How does an antibody grip a surface where acidic side chains, which are costly to pull out of water, sit among polar amides and a few greasy patches? That was the problem posed by this largely helical site on a DUF2799 domain-containing protein from Vibrio.

Target sequence: MKWKVLLFSFALVGCSSQITPMLSDDVDAWQSYGEQRASDGYIVQSEKKLLAYAISGEVTSEQYQAYLNGYQLGKEEYCQQDARMLGRLGKPYRGICNDIDPFFQSDYDNAYRLW

Starting antibody Fv: VH: EVQLQESGPSLVKPSQTLSLTCSVTGDSVSSRLWSWIRKFPGNKLEYMGYINSFGITTYHPSLKSRISITRDTSKNQHYLQLSSVTTEDTATYYCANLIGYYWGEGTLVTVSA VL: DIVLTQSPATLSVTPGDSVSLSCRASQSVRNKLHWYQQKSHESPRLLIKYASQLVSGIPSRFSGSGSGTDFTLSINSVETEDFGMYFCQQTYGSPRTFGGGTKLEIK

This is the structural model for those sequences.
Amino acid sequence: MKWKVLLFSFALVGCSSQITPMLSDDVDAWQSYGEQRASDGYIVQSEKKLLAYAISGEVTSEQYQAYLNGYQLGKEEYCQQDARMLGRLGKPYRGICNDIDPFFQSDYDNAYRLW
Amino acid sequence: EVQLQESGPSLVKPSQTLSLTCSVTGDSVSSRLWSWIRKFPGNKLEYMGYINSFGITTYHPSLKSRISITRDTSKNQHYLQLSSVTTEDTATYYCANLIGYYWGEGTLVTVSA
Amino acid sequence: DIVLTQSPATLSVTPGDSVSLSCRASQSVRNKLHWYQQKSHESPRLLIKYASQLVSGIPSRFSGSGSGTDFTLSINSVETEDFGMYFCQQTYGSPRTFGGGTKLEIK
Repeated sequence: MKWKVLLFSFALVGCSSQITPMLSDDVDAWQSYGEQRASDGYIVQSEKKLLAYAISGEVTSEQYQAYLNGYQLGKEEYCQQDARMLGRLGKPYRGICNDIDPFFQSDYDNAYRLW
Repeated sequence: EVQLQESGPSLVKPSQTLSLTCSVTGDSVSSRLWSWIRKFPGNKLEYMGYINSFGITTYHPSLKSRISITRDTSKNQHYLQLSSVTTEDTATYYCANLIGYYWGEGTLVTVSA
Repeated sequence: DIVLTQSPATLSVTPGDSVSLSCRASQSVRNKLHWYQQKSHESPRLLIKYASQLVSGIPSRFSGSGSGTDFTLSINSVETEDFGMYFCQQTYGSPRTFGGGTKLEIK
């Protein structure tokens, strides 16, 4: 499965689905990417999937830990929104908030518009 | 339906390690973020730290050298260890999920010679 | 550390009164401020998440407002089961911190 939206999630949503993100060796870049991934509501990526985005072709334990730390921060930001409003607007929800907010899914489902 | 229960000693001597267990029923310990919080005499609450669903921990900076939060998915439990305790660690200890929808009943731990 | 200052420390009221409890942060916590109730011999119970979102199962007489540094928990027509301690908690900064609490007691 090709990753199509990494850079687009940061800056270019709606412009291109074909940009493969290129993550430098900088640990802060991995943290920022993880944070953006979760802030956009996407599920966490495995270390194996992240290999395709690493400029070096390798993912170190430090880089992956930074990614996961960033993902947690972004998830806390994403899950602060009102799940009822997200559902009322018919926006997608990919189930990432269950560990933070046990009622997010049910609040979303009860409000979701079926159009 | 999700229930949390703390267990461990109620009395610990200074310089020893305080070890507490949180038993989780009605949910998987690996599916949520689990926190430890303590309440001191005088109603002061302190957030001690948490372990996330990836097994990564975040600790209160003042406790970082003495605290360990771990989990055992086969027993559906998570644990608090606090080393080198003093009488100032006397508190009621709670386990909870991250935002605090589910709390254990709390367990009073007294640190006394 | 982000300090949360709750006021008043004690609030004495008669059932049926409407009350407001204050929580002030030493710096902005945006909307990452949560309210808990703790009755005697019980564990805390989450009432309001993210400043203003009422938690499922909590009576609608509870409401929260505010953002940044100034937050309010309101109870419209206090009931006898509402007496106890109320704590605010911020989750914006590290470490996560609690306020000192407000005791709501019968007059």

All structures and binding effects here came from computer prediction, not from experiments. Antibody residues are labelled heavy or light and numbered sequentially along each chain; all others belong to the target.

In the starting model, heavy Phe54 and heavy Ile56 covered a hydrophobic patch around Leu68, while heavy CDR3 rested on Pro102 and Phe103. The light chain supplied salt bridges to Glu76, Glu77 and Asp101. Each mutant was built on, and compared with, the current lead, initially this design.

Mutating light Gln53 to Arg made the antibody far less sticky in the prediction. The glutamine, in CDR2, had hydrogen-bonded to the backbone of Gln80, and the mutant had no reliable docked position. A longer, charged side chain may have been a poor fit for that bond, even on an acidic target.

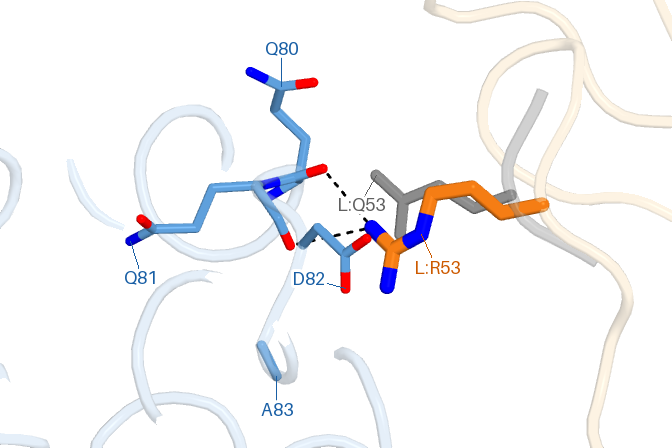
Light Gln53 to Arg near Gln80 and Asp82, with the old side chain gray, the new one orange and the target blue. Throughout, dashed lines are the polar contacts of just the one model drawn; only those that persist from model to model count as bonds in the text.

With heavy Phe54 changed to Val, predicted binding worsened. The ring had lain against Val44, Leu68 and Tyr71, a patch that valine was probably too small to span. The model could not place this mutant with confidence.

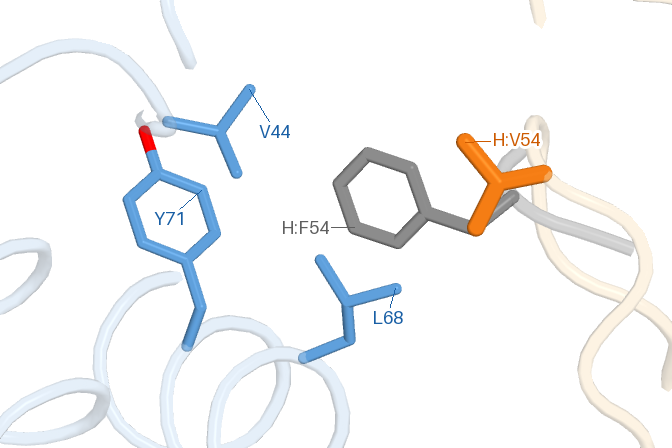
Heavy Phe54 to Val, overlaid on the earlier pose, beside Val44, Leu68 and Tyr71.

The heavy Leu33 to Asp change seemed to help in the model, and this mutant became the current lead. The CDR1 leucine had simply leaned on Asp99. Aspartate hydrogen-bonded to Gln72 and made a backbone-to-backbone bond with Asp99, while heavy Asn52, heavy Leu98 and heavy Ile99 gained packing on Gln72, Ile100 and Asp101, respectively. The closer fit apparently outweighed the repulsion from Asp99.

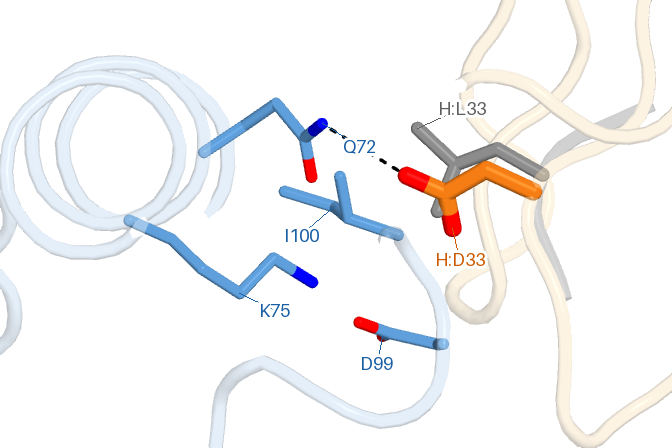
Heavy Leu33 to Asp among Gln72, Lys75, Asp99 and Ile100.

Heavy Ile56 to Val left the antibody less sticky in the model. Isoleucine had packed against Gln65 and Leu68, whereas valine, one carbon smaller, only grazed Gln65 and Asn69. Reach seemed to matter here.

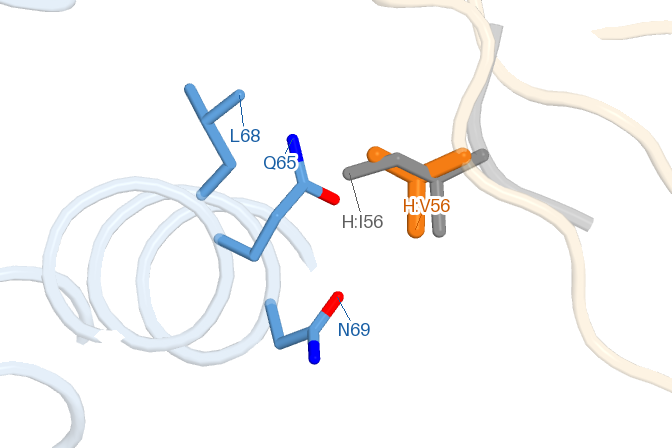
Heavy Ile56 to Val beside Gln65, Leu68 and Asn69.

With heavy Ser31 to Asp and heavy Ile56 to Leu together, predicted binding improved, and both were carried into the current lead. Leucine kept the packing on Gln65 and Leu68, heavy position 31 still only brushed Asp99, and heavy Tyr101 lost its hydrogen bond to Asp101. These contacts did not explain the gain, and neither mutation could be credited alone.

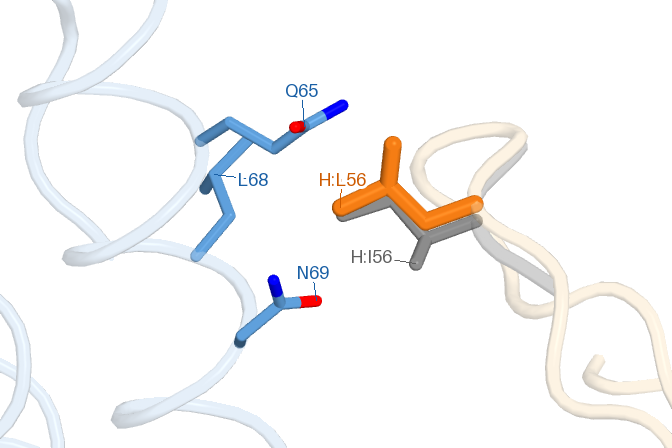
Heavy Ile56 to Leu beside Gln65, Leu68 and Asn69.

The light Ser94 to Thr change seemed to do essentially nothing to computed binding and was not kept. Neither side chain had a lasting contact with the target, though heavy Tyr101 regained its bond to Asp101.

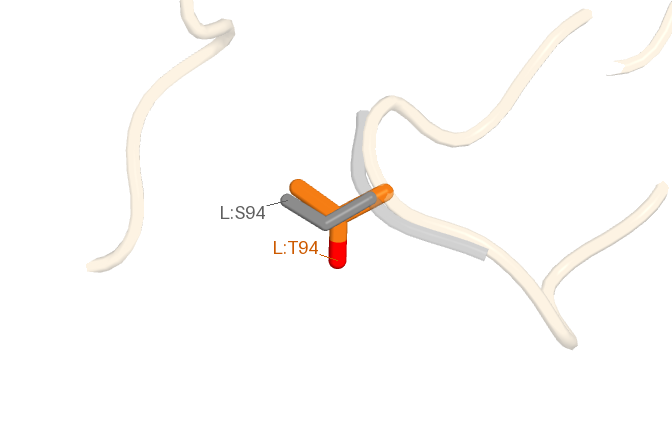
Light Ser94 to Thr, with no target residue close enough to draw.

Heavy Tyr102 to Phe made the antibody about as sticky as before in the prediction, so the tyrosine stayed. Both rings packed on Pro102 and Phe103, suggesting that the hydroxyl added little.

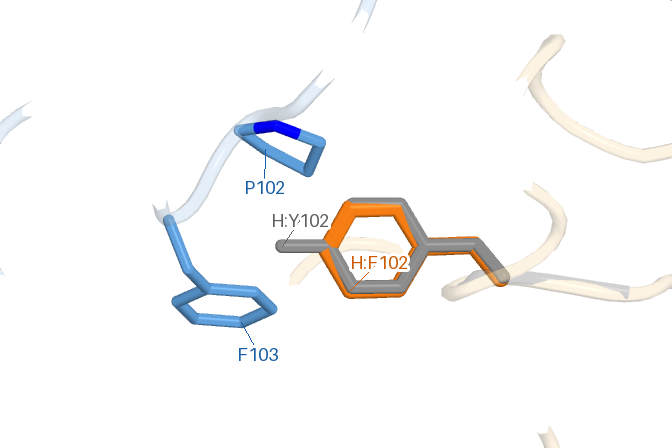
Heavy Tyr102 to Phe against Pro102 and Phe103.

With light Arg30 to Tyr and light Gln53 to Tyr, predicted binding worsened sharply. The first mutation removed a salt bridge to Glu77 and put no stable contact in its place. The second traded the Gln80 backbone bond and packing on Asp82 for packing on Arg84. Either could have been responsible.

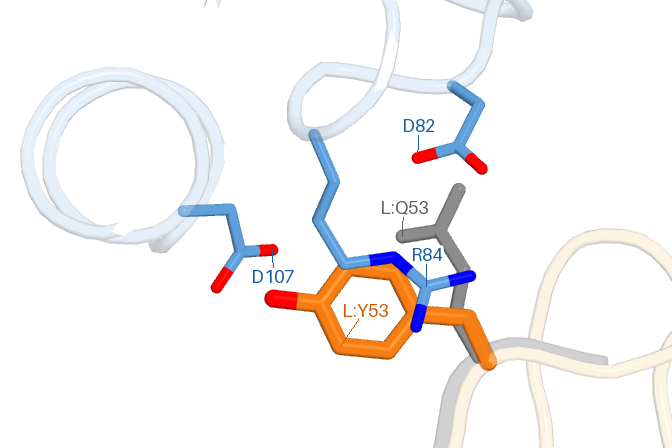
Light Gln53 to Tyr near Asp82, Arg84 and Asp107, with the old antibody overlaid on the new pose.

Combining heavy Phe54 to Ile with light Leu54 to Phe seemed to hurt badly in the model. No dependable pose emerged. The light leucine had only skimmed Arg84, so losing the heavy-chain ring from its hydrophobic patch was the likelier cause, although the pair could not prove it.

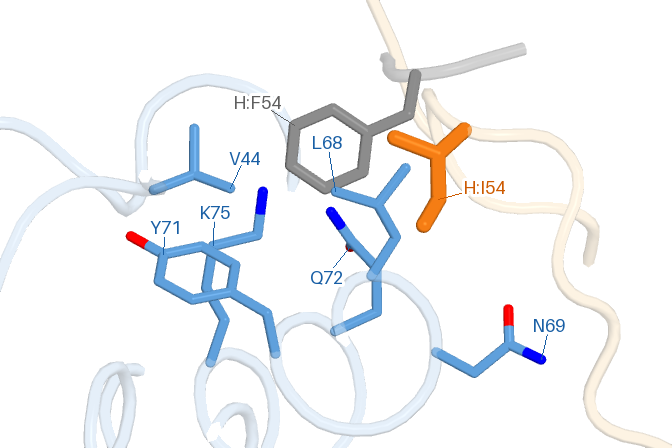
Heavy Phe54 to Ile near Val44, Leu68 and Tyr71.

Heavy Phe54 to Glu rendered the antibody far less sticky in the prediction. Again the docking was uncertain. Glutamate removed the ring and offered a charge to Val44, Leu68 and Tyr71, which plausibly explained why it fared worse than valine had.

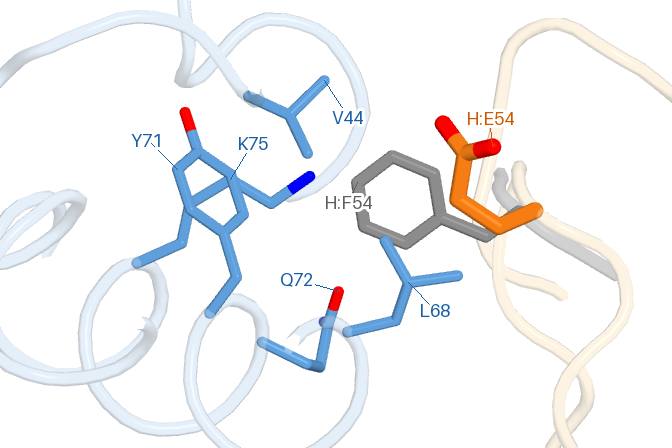
Heavy Phe54 to Glu near Val44, Leu68, Tyr71 and Lys75.

With heavy Tyr101 to Arg and light Arg96 to Lys, modelled binding worsened. The new arginine still packed on Pro102 and Phe103 and hydrogen-bonded to the Pro102 backbone, but no longer lay against Asp101. The lysine, despite keeping the positive charge, lost the salt bridge to Glu76. Neighbouring contacts also shifted, so the blame could not be assigned.

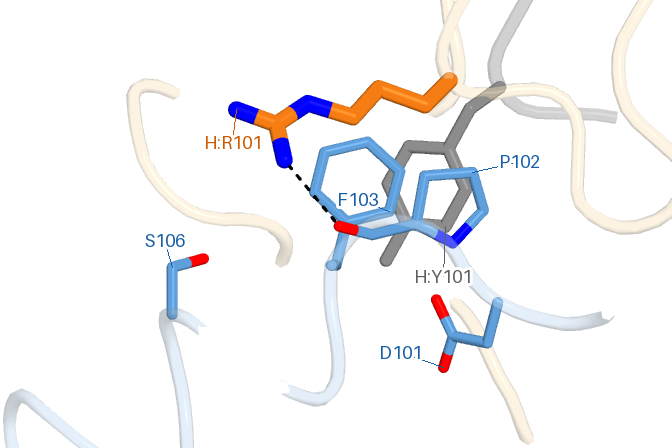
Heavy Tyr101 to Arg beside Asp101, Pro102 and Phe103.

Pairing heavy Arg32 to Gly with light Gln53 to Lys appeared to do major harm to predicted binding. The arginine had hydrogen-bonded to the Asn98 backbone and packed on Asp99 and Pro102, while the glutamine had held the Gln80 backbone. With both replaced, the model found no convincing complex.

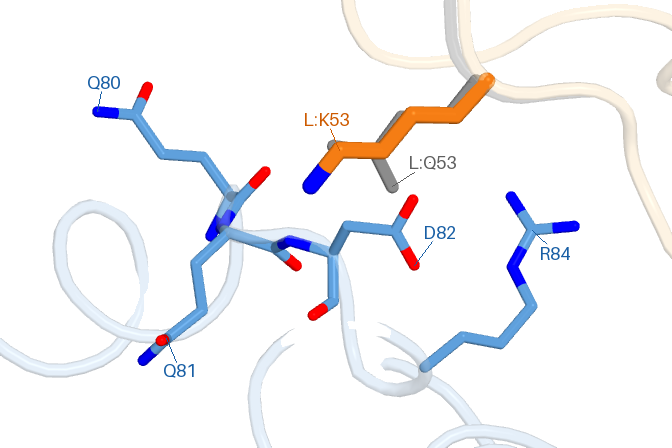
Light Gln53 to Lys, overlaid on the earlier pose, near Gln80, Asp82 and Arg84.

Heavy Tyr50 to Leu together with heavy Leu56 to Ser made the antibody much less sticky in the model. The tyrosine's hydrogen bond to Glu76 vanished, as did the light Arg96 salt bridge to the same residue. Serine gave up the packing on Leu68 and made only glancing contact with Gln65 and Asn69.

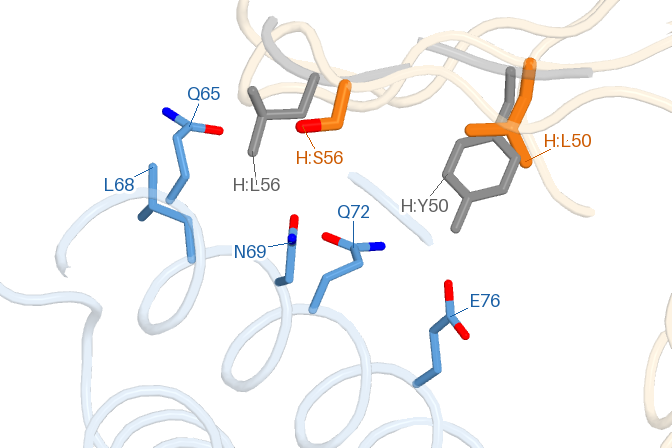
Heavy Leu56 to Ser and heavy Tyr50 to Leu near Gln65, Leu68, Gln72 and Glu76.

With heavy Leu56 to Gly alone, predicted binding fell steeply. Glycine left Gln65 and Leu68 uncovered, and heavy Asn52 lost its hydrogen bond to Gln72. A new salt bridge from light Lys49 to Asp107 did not compensate. As with valine, too little side chain was the likely problem.

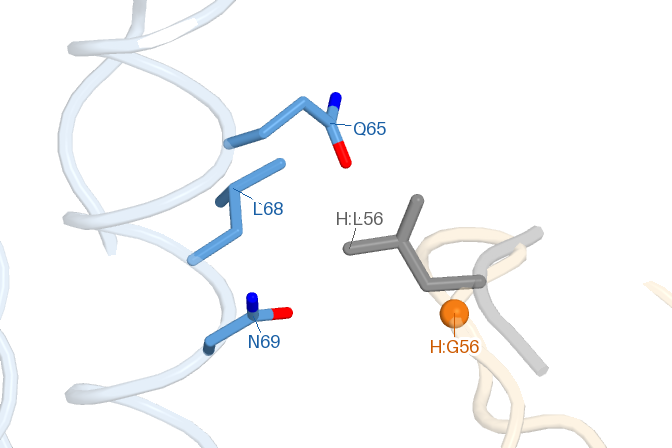
Heavy Leu56 to Gly beside Gln65, Leu68 and Asn69.

Changing heavy Arg32 to His and heavy Leu56 to Ser seemed to hurt greatly in the prediction. The mutant lacked a trustworthy pose. Histidine may have been too short to reach the Asn98 backbone, but shrinking heavy Leu56 could have been enough by itself.

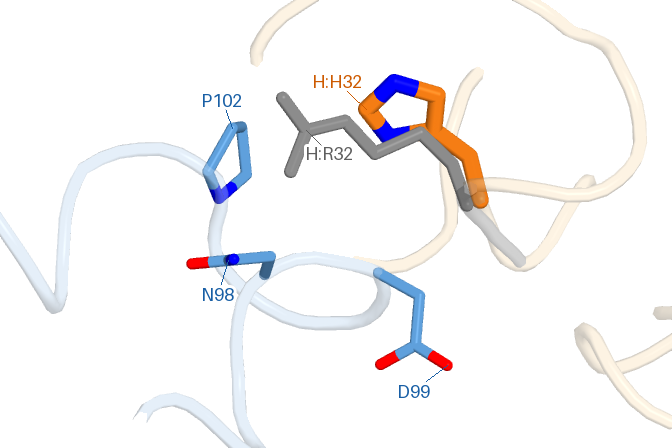
Heavy Arg32 to His near Asn98, Asp99 and Pro102.

Light Asn31 to Gln with light Gln53 to Lys left the antibody far less sticky by computation. Its placement on the target was again unresolved. The asparagine had hardly touched Gln80, so suspicion fell on the loss of the glutamine, whose replacement by arginine had been damaging alone.

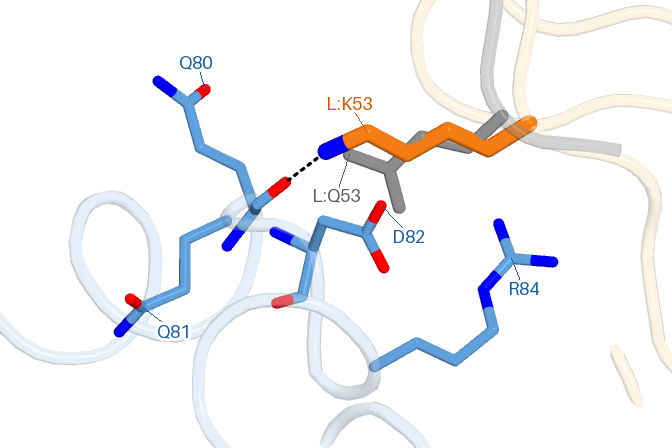
Light Gln53 to Lys near Gln80, Asp82 and Arg84.

With heavy Tyr50 to Leu by itself, predicted binding worsened greatly. Leucine could not hydrogen-bond to Glu76 and found no other steady partner, and light Tyr50 lost its packing on Cys79. The heavy tyrosine's reach and hydroxyl probably both served the glutamate.

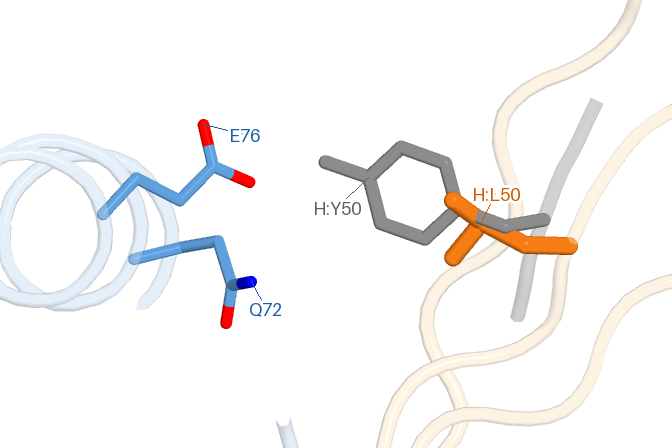
Heavy Tyr50 to Leu near Gln72 and Glu76.

The best design overall carried three heavy-chain mutations: Ser31 to Asp, Leu33 to Asp and Ile56 to Leu. It was predicted to bind far better than the starting antibody, with moderate confidence in the modelled interface.

Final sequence: VH: EVQLQESGPSLVKPSQTLSLTCSVTGDSVSDRDWSWIRKFPGNKLEYMGYINSFGLTTYHPSLKSRISITRDTSKNQHYLQLSSVTTEDTATYYCANLIGYYWGEGTLVTVSA VL: DIVLTQSPATLSVTPGDSVSLSCRASQSVRNKLHWYQQKSHESPRLLIKYASQLVSGIPSRFSGSGSGTDFTLSINSVETEDFGMYFCQQTYGSPRTFGGGTKLEIK

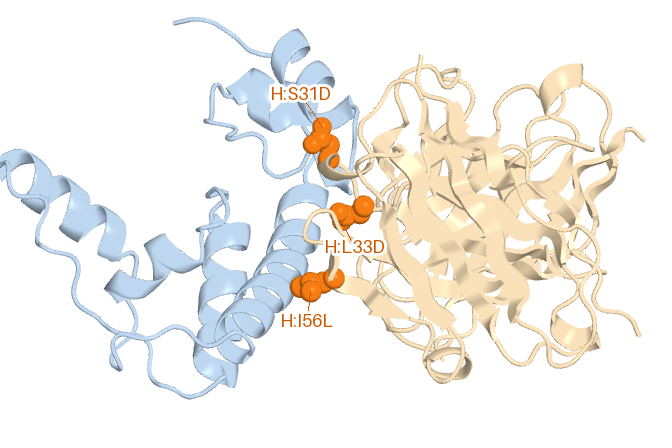
The final complex, with the target pale blue, the antibody pale orange and the mutated side chains as orange spheres.

For this target, the predictions favored hydrophobic bulk around Leu68: phenylalanine at heavy 54, and leucine or isoleucine at heavy 56. Pro102 and Phe103 accepted either aromatic ring tried at heavy 102. The polar surface favored well-placed hydrogen-bond partners, namely aspartate at heavy 33 for Gln72, tyrosine at heavy 50 for Glu76 and glutamine at light 53 for the Gln80 backbone. Heavy Arg32, heavy Tyr101, light Arg30 and light Arg96 also looked worth keeping, although each was changed only alongside another mutation.

The predictions argued against shrinking either hydrophobic anchor, putting a negative charge at heavy 54, or replacing light Gln53 with a basic residue. On this acidic surface, fit appeared to be a better guide than charge alone.